# Design review: a nanobody against a bacterial DUF5615 domain-containing protein

The starting design is a 122-residue nanobody that lays its CDR3 along a strand of the target, a bacterial DUF5615 domain-containing protein, while its framework and CDR2 rest against a neighbouring helix. None of these binders has been made or assayed; structures and outcomes alike are computed.

Target sequence: MTTIWVDAHLSPAIATWITITFSITALALRDLGLRDAEDAEIFQAAKAQGVILMTKDSDFVDLVDRLGSPPQIIWLTCGNTSNARLKEILSVTLPEALKLLRSGEALVEITGN

Starting design: QVQLQESGGGLVQPGGSLRLSCAASGFTLSDYVISWVRQAPGEGREWVSDIDPDEGETYYADSVKGRFTIARDNVKNTLYLLMDSLKSDDTAVYYCARLRITPGGRISVDYWGQGTQVTVSS

Numbering is sequential along each chain, and residues belong to the binder unless marked as the target's.

In CDR3, G105 and I107 form backbone hydrogen bonds with the strand, and the I107 side chain sits among target T93, E96, A97, L100 and V108. V37, L99, V109 and W112 surround target V92, and W47 covers target P95. Salt bridges link R45 to target E88, R106 to target E109, and both D50 and D52 to target K99, although these aspartates also lie near the like-charged target E96.

## V33T

Computed binding goes down relative to the start. Valine and threonine both only graze target E96 from this CDR1 position, so the contacts do not explain the loss.

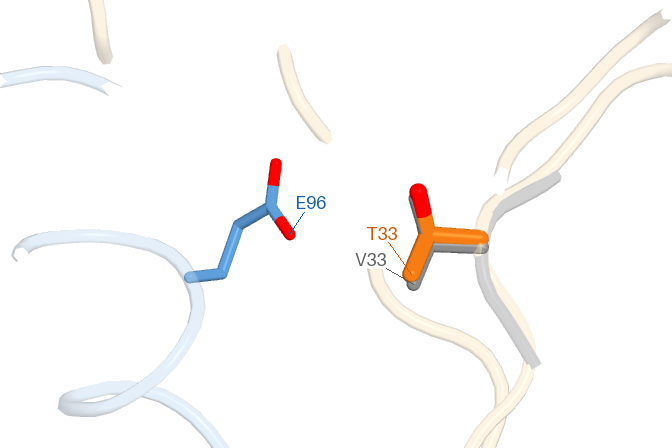
V33T beside target E96, with the old side chain gray, the new one orange and the target blue. In every panel, a dashed line is a polar contact in that particular model; the text follows the consensus of the predictions, so the two can differ.

## S35T+R106W+S108G

This variant is far inferior by the score and has no reliable pose. S35 only brushes target V92, but tryptophan cannot replace the R106 salt bridge to target E109, and glycine removes a side chain resting on target T111 and N113. Any of the swaps could be responsible.

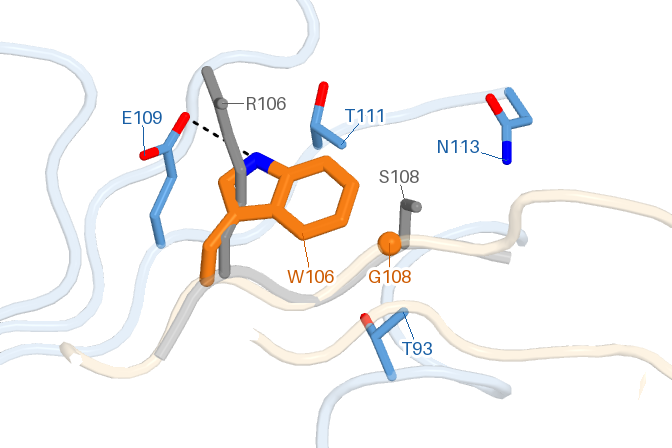
R106W and S108G with target T93, E109, T111 and N113.

## V33T+I34M+G105R

Together these swaps lower computed binding. R105 keeps the backbone hydrogen bond to target E109, reaches target V108 and adds a salt bridge to target E105. T33 stays peripheral, and M34 makes no lasting contact. Since V33T is unfavorable alone, it may mask a useful arginine.

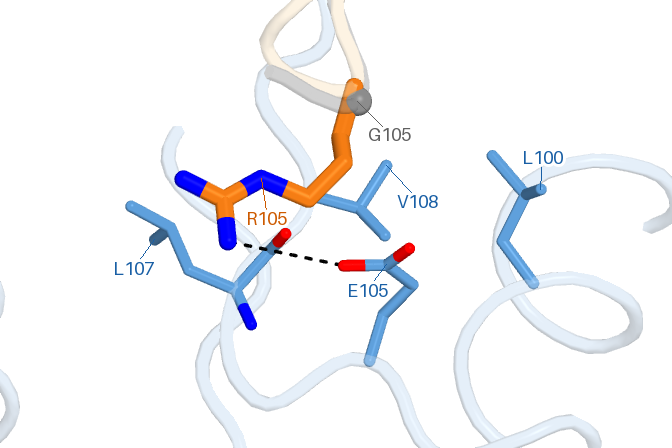
G105R with target L100, E105, L107 and V108.

## D50Y

Computed binding falls sharply, and the binder cannot be placed with confidence. Tyrosine gives up the salt bridge to target K99, though the likelier problem is a large ring crowding CDR2 against the helix.

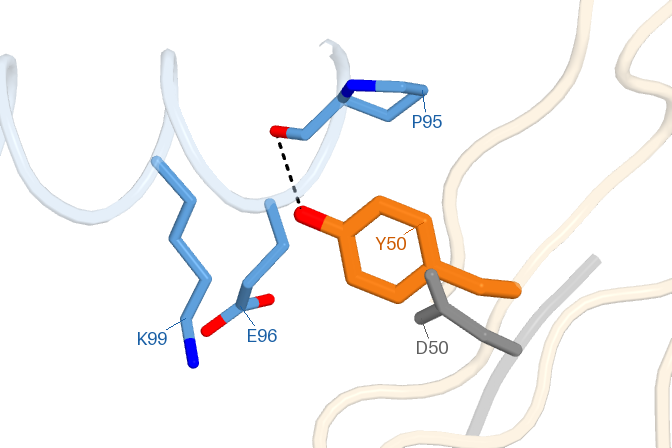
D50Y with target P95, E96 and K99.

## D50K+I101R+I107K

The result is greatly inferior by the score, with no dependable pose. Positive charges might seem suited to target E96, but K50 replaces an acidic partner of target K99, and K107 brings charge to a largely nonpolar site. Both are plausible costs, and neither is isolated.

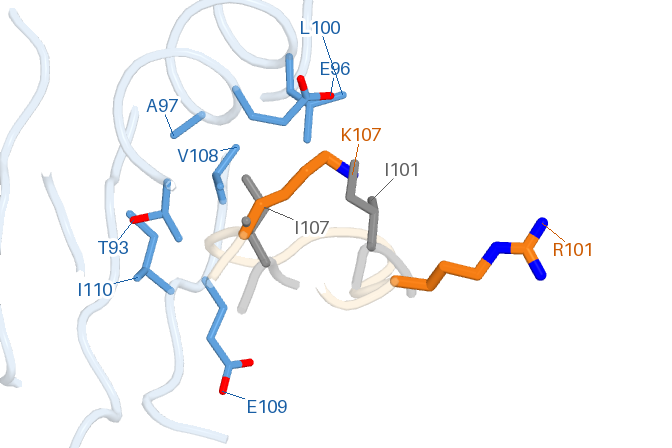
I107K and I101R laid onto the earlier design's pose, near target T93, E96, A97, L100 and V108.

## D52S+I101V+G105R

Computed binding goes up, and this variant becomes the current lead. S52 gives up both the attraction to target K99 and the repulsion from target E96. V101 still rests on target E96, R105 pairs with target E105, and V109 gains contact with target T93. The new salt bridge is an appealing explanation, but the swaps share the credit.

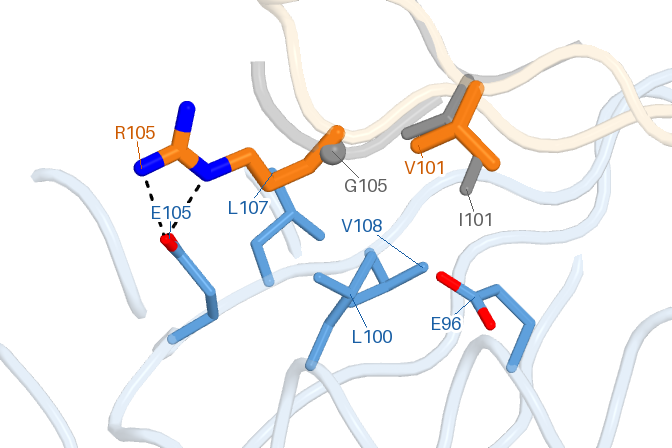
G105R and I101V with target E96, L100, E105 and V108.

## Y59D+V101Y+I107H

Against the current lead, computed binding drops steeply and the pose is uncertain. The swaps remove the ring lying against target K99, add bulk beside target E96, and put a polar ring where isoleucine fits between helix and strand.

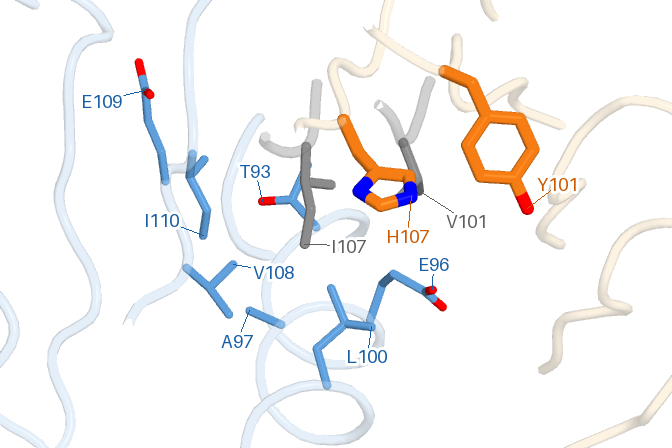
I107H and V101Y laid onto the earlier design's pose, near target T93, E96, A97, L100 and V108.

## R105Q+I107Y+V109H

By the score, this combination is far inferior, and no convincing pose emerges. Glutamine lacks the charge to pair with target E105, while rings at 107 and 109 may fit poorly where branched aliphatic side chains meet the helix.

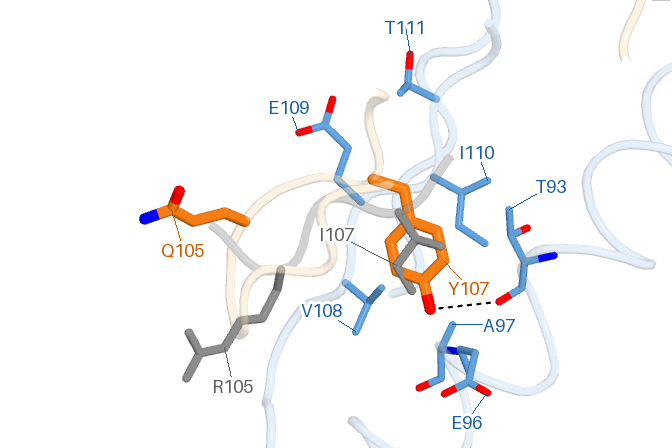
I107Y and R105Q with target T93, E96, A97, V108 and E109.

## I107Y+S108R+V109S

Computed binding is much lower, with no trustworthy placement. Tyrosine enlarges the closely surrounded I107, arginine lengthens the residue against target T111, and serine withdraws nonpolar cover from target V92 and T93. Their effects cannot be separated.

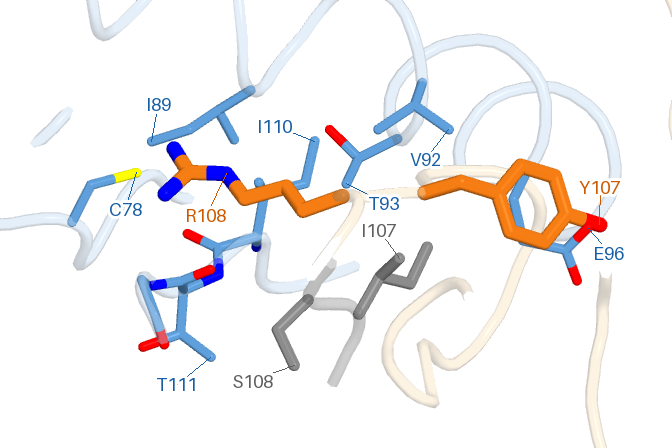
I107Y and S108R laid onto the earlier design's pose, near target V92, T93, E96, I110 and T111.

## L99R

This single swap is far inferior by the score and leaves the pose unresolved. L99 lies against target V92 and E96. Arginine could in principle pair with the glutamate, but the site appears to need nonpolar packing more than an opposite charge.

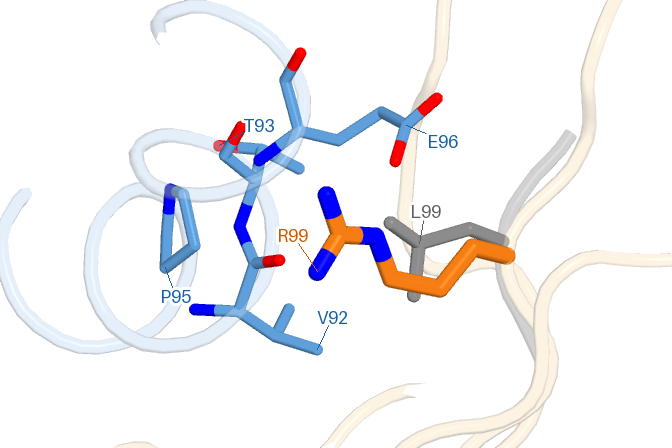
L99R laid onto the earlier design's pose, near target V92, T93, P95 and E96.

## S35I+R105A+I107H

A large fall in computed binding follows, without a reliable pose. Isoleucine adds bulk near target V92, alanine removes the salt bridge to target E105, and histidine again makes position 107 polar. The repeated losses implicate I107, although it is never changed alone.

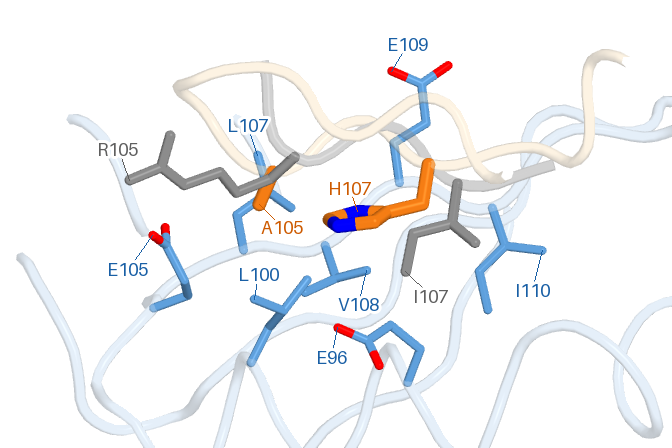
I107H and R105A with target E96, L100, E105 and V108.

## S35M+R105K+V109S

Computed binding goes far down, though a pose survives. M35 meets target V92, and K105 preserves the salt bridge to target E105. However, S109 only skims target V92 and T93, R45 loses target E88, and V101 no longer rests on target E96. This suggests a loosened hold on the helix.

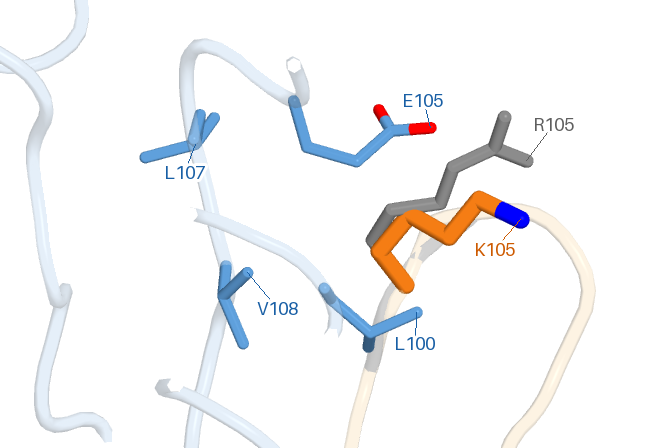
R105K with target L100, E105, L107 and V108.

## V33K

The variant is markedly inferior by the score and cannot be confidently positioned. V33 lies at the edge of target E96, but target K99 is also near, so a long cationic side chain may meet repulsion or lack room.

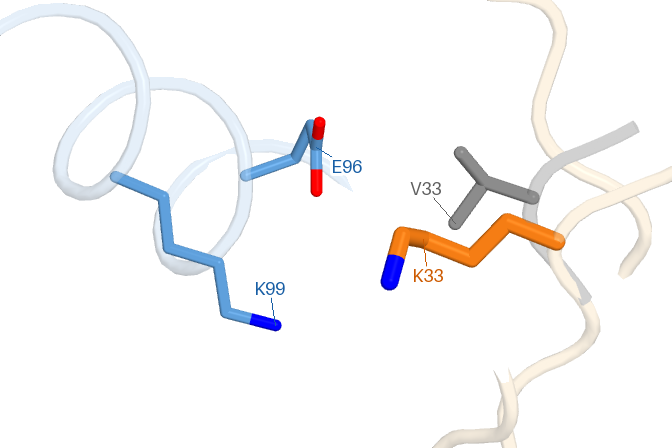
V33K with target E96 and K99.

## D50N

Computed binding is essentially unchanged, and the current lead stays. Asparagine sheds both the salt bridge to target K99 and the repulsion from target E96. Elsewhere, E57 pairs with target K99, V33 settles against target E96 and Y59 reaches target P95, while R45 and V109 lose some packing. Tolerance of asparagine but not tyrosine suggests that size matters more here than negative charge.

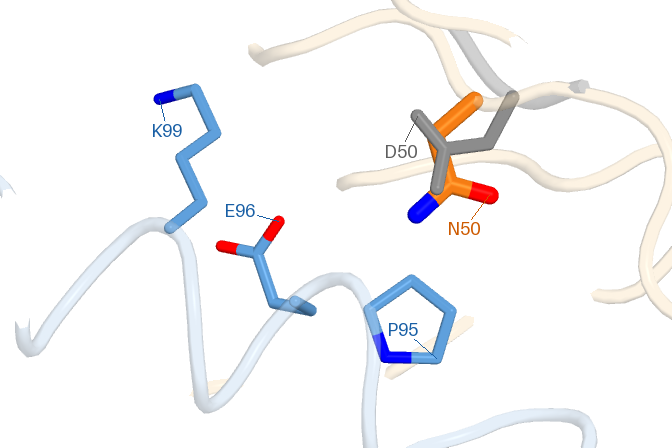
D50N with target P95, E96 and K99.

## S35Y

This swap sends computed binding sharply down, leaving no credible pose. Serine makes only slight contact with target V92, yet the space around it is probably too tight for an aromatic ring.

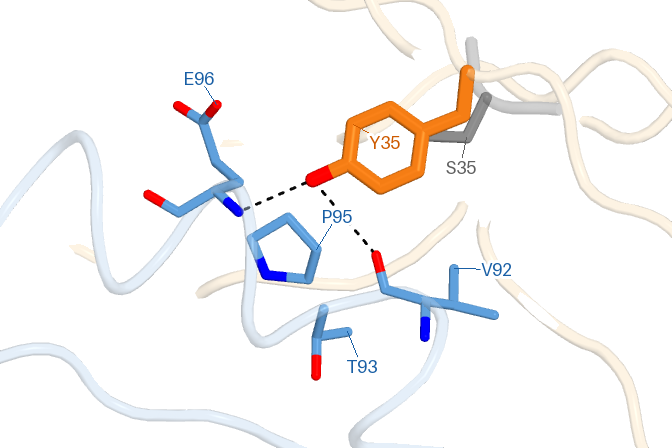
S35Y with target V92, T93, P95 and E96.

## D50N+S52D+G104S

The variant is superior by the score and becomes the current lead. Restored D52 pairs with target K99 despite the nearby target E96, which N50 only grazes. S104 has no steady contact. V33 gains packing against target E96, while R45 loses target E88 and L99 loses target V92. A lone aspartate may serve better at 52 than at 50, but an indirect effect of G104S is also possible.

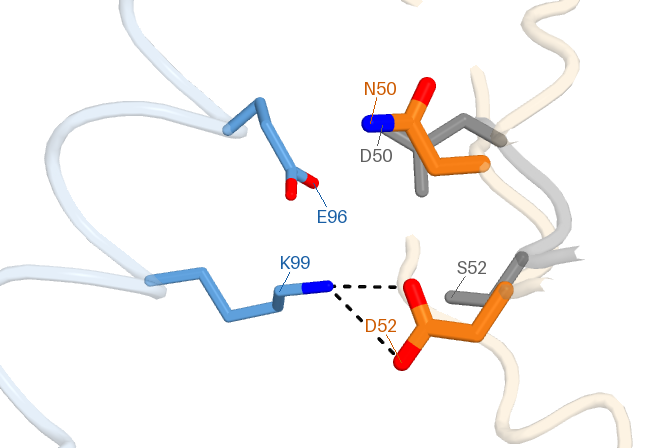
D50N and S52D with target E96 and K99.

## R100N

Computed binding rises, making this the current lead. Neither arginine nor asparagine steadily touches the target, so direct contacts do not explain the gain. An effect on CDR3 shape or overall charge is conceivable.

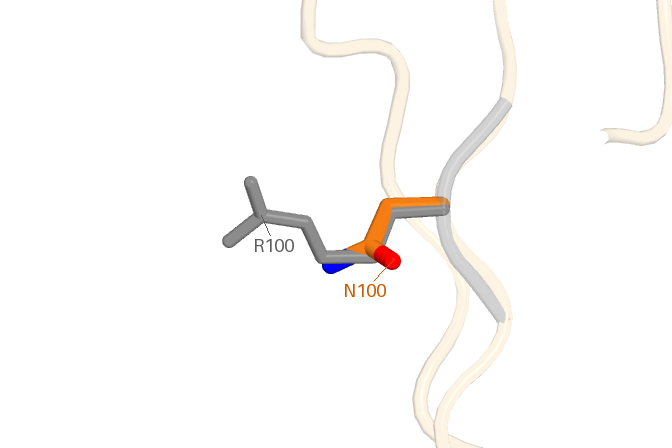
R100N, with no target residue close enough to be drawn.

## S35W+L99G+R105V

These swaps are far inferior by the score, and the pose is uncertain. Tryptophan adds a ring where tyrosine is already unfavorable, glycine removes the leucine against target E96, and valine cannot form a salt bridge with target E105.

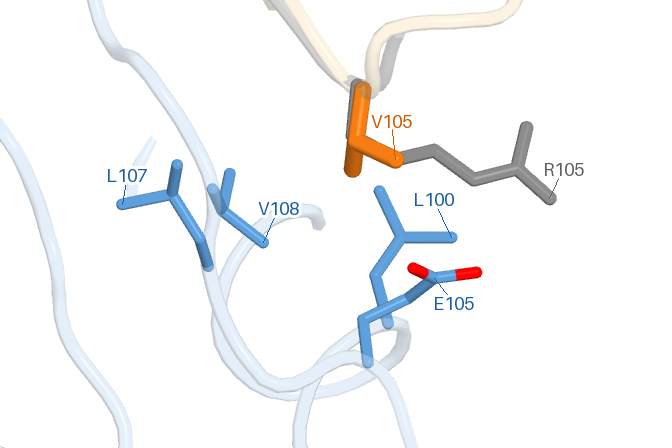
R105V with target L100, E105, L107 and V108.

## The final design and what the target wants

The best design overall is the R100N variant, which carries D50N+R100N+I101V+G104S+G105R relative to the start. It is far superior to the start by the score, and its interface is predicted with confidence.

Final design: QVQLQESGGGLVQPGGSLRLSCAASGFTLSDYVISWVRQAPGEGREWVSNIDPDEGETYYADSVKGRFTIARDNVKNTLYLLMDSLKSDDTAVYYCARLNVTPSRRISVDYWGQGTQVTVSS

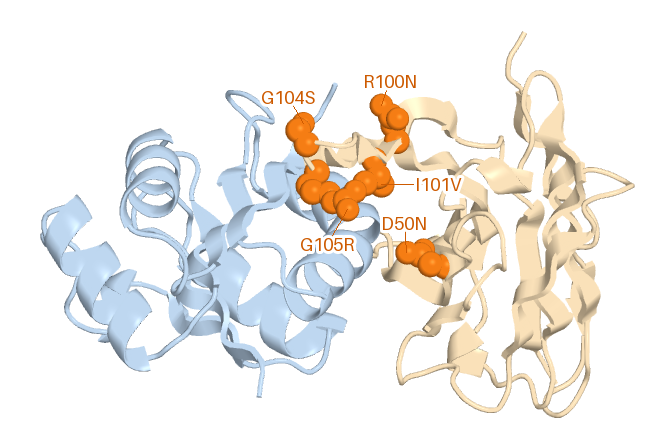
The whole final complex, with the target pale blue, the binder pale orange and side chains that differ from the start as orange spheres.

The predictions favor a CDR3 that pairs its backbone with target E109 and T111 and seats isoleucine at 107 between strand and helix. They also favor nonpolar cover along the helix: V37, V109 and W112 on target V92, W47 on target P95, Y59 on target K99, and the aliphatic V33, L99 and V101 on target E96.

Around this core, the favored design pairs R105 with target E105, R106 with target E109 and D52 with target K99, beside a small, neutral N50. The salt bridge from R45 to target E88 is present in the final model but comes and goes among variants. N100 and S104 are retained without any steady contact.

The predictions argue against aromatic rings at 35 and 50, threonine at 33, and long positive side chains at 33 and 99, however inviting target E96 looks. Charged or aromatic replacements for I107 and polar replacements for V109 also appear best avoided, though that evidence comes only from combined swaps.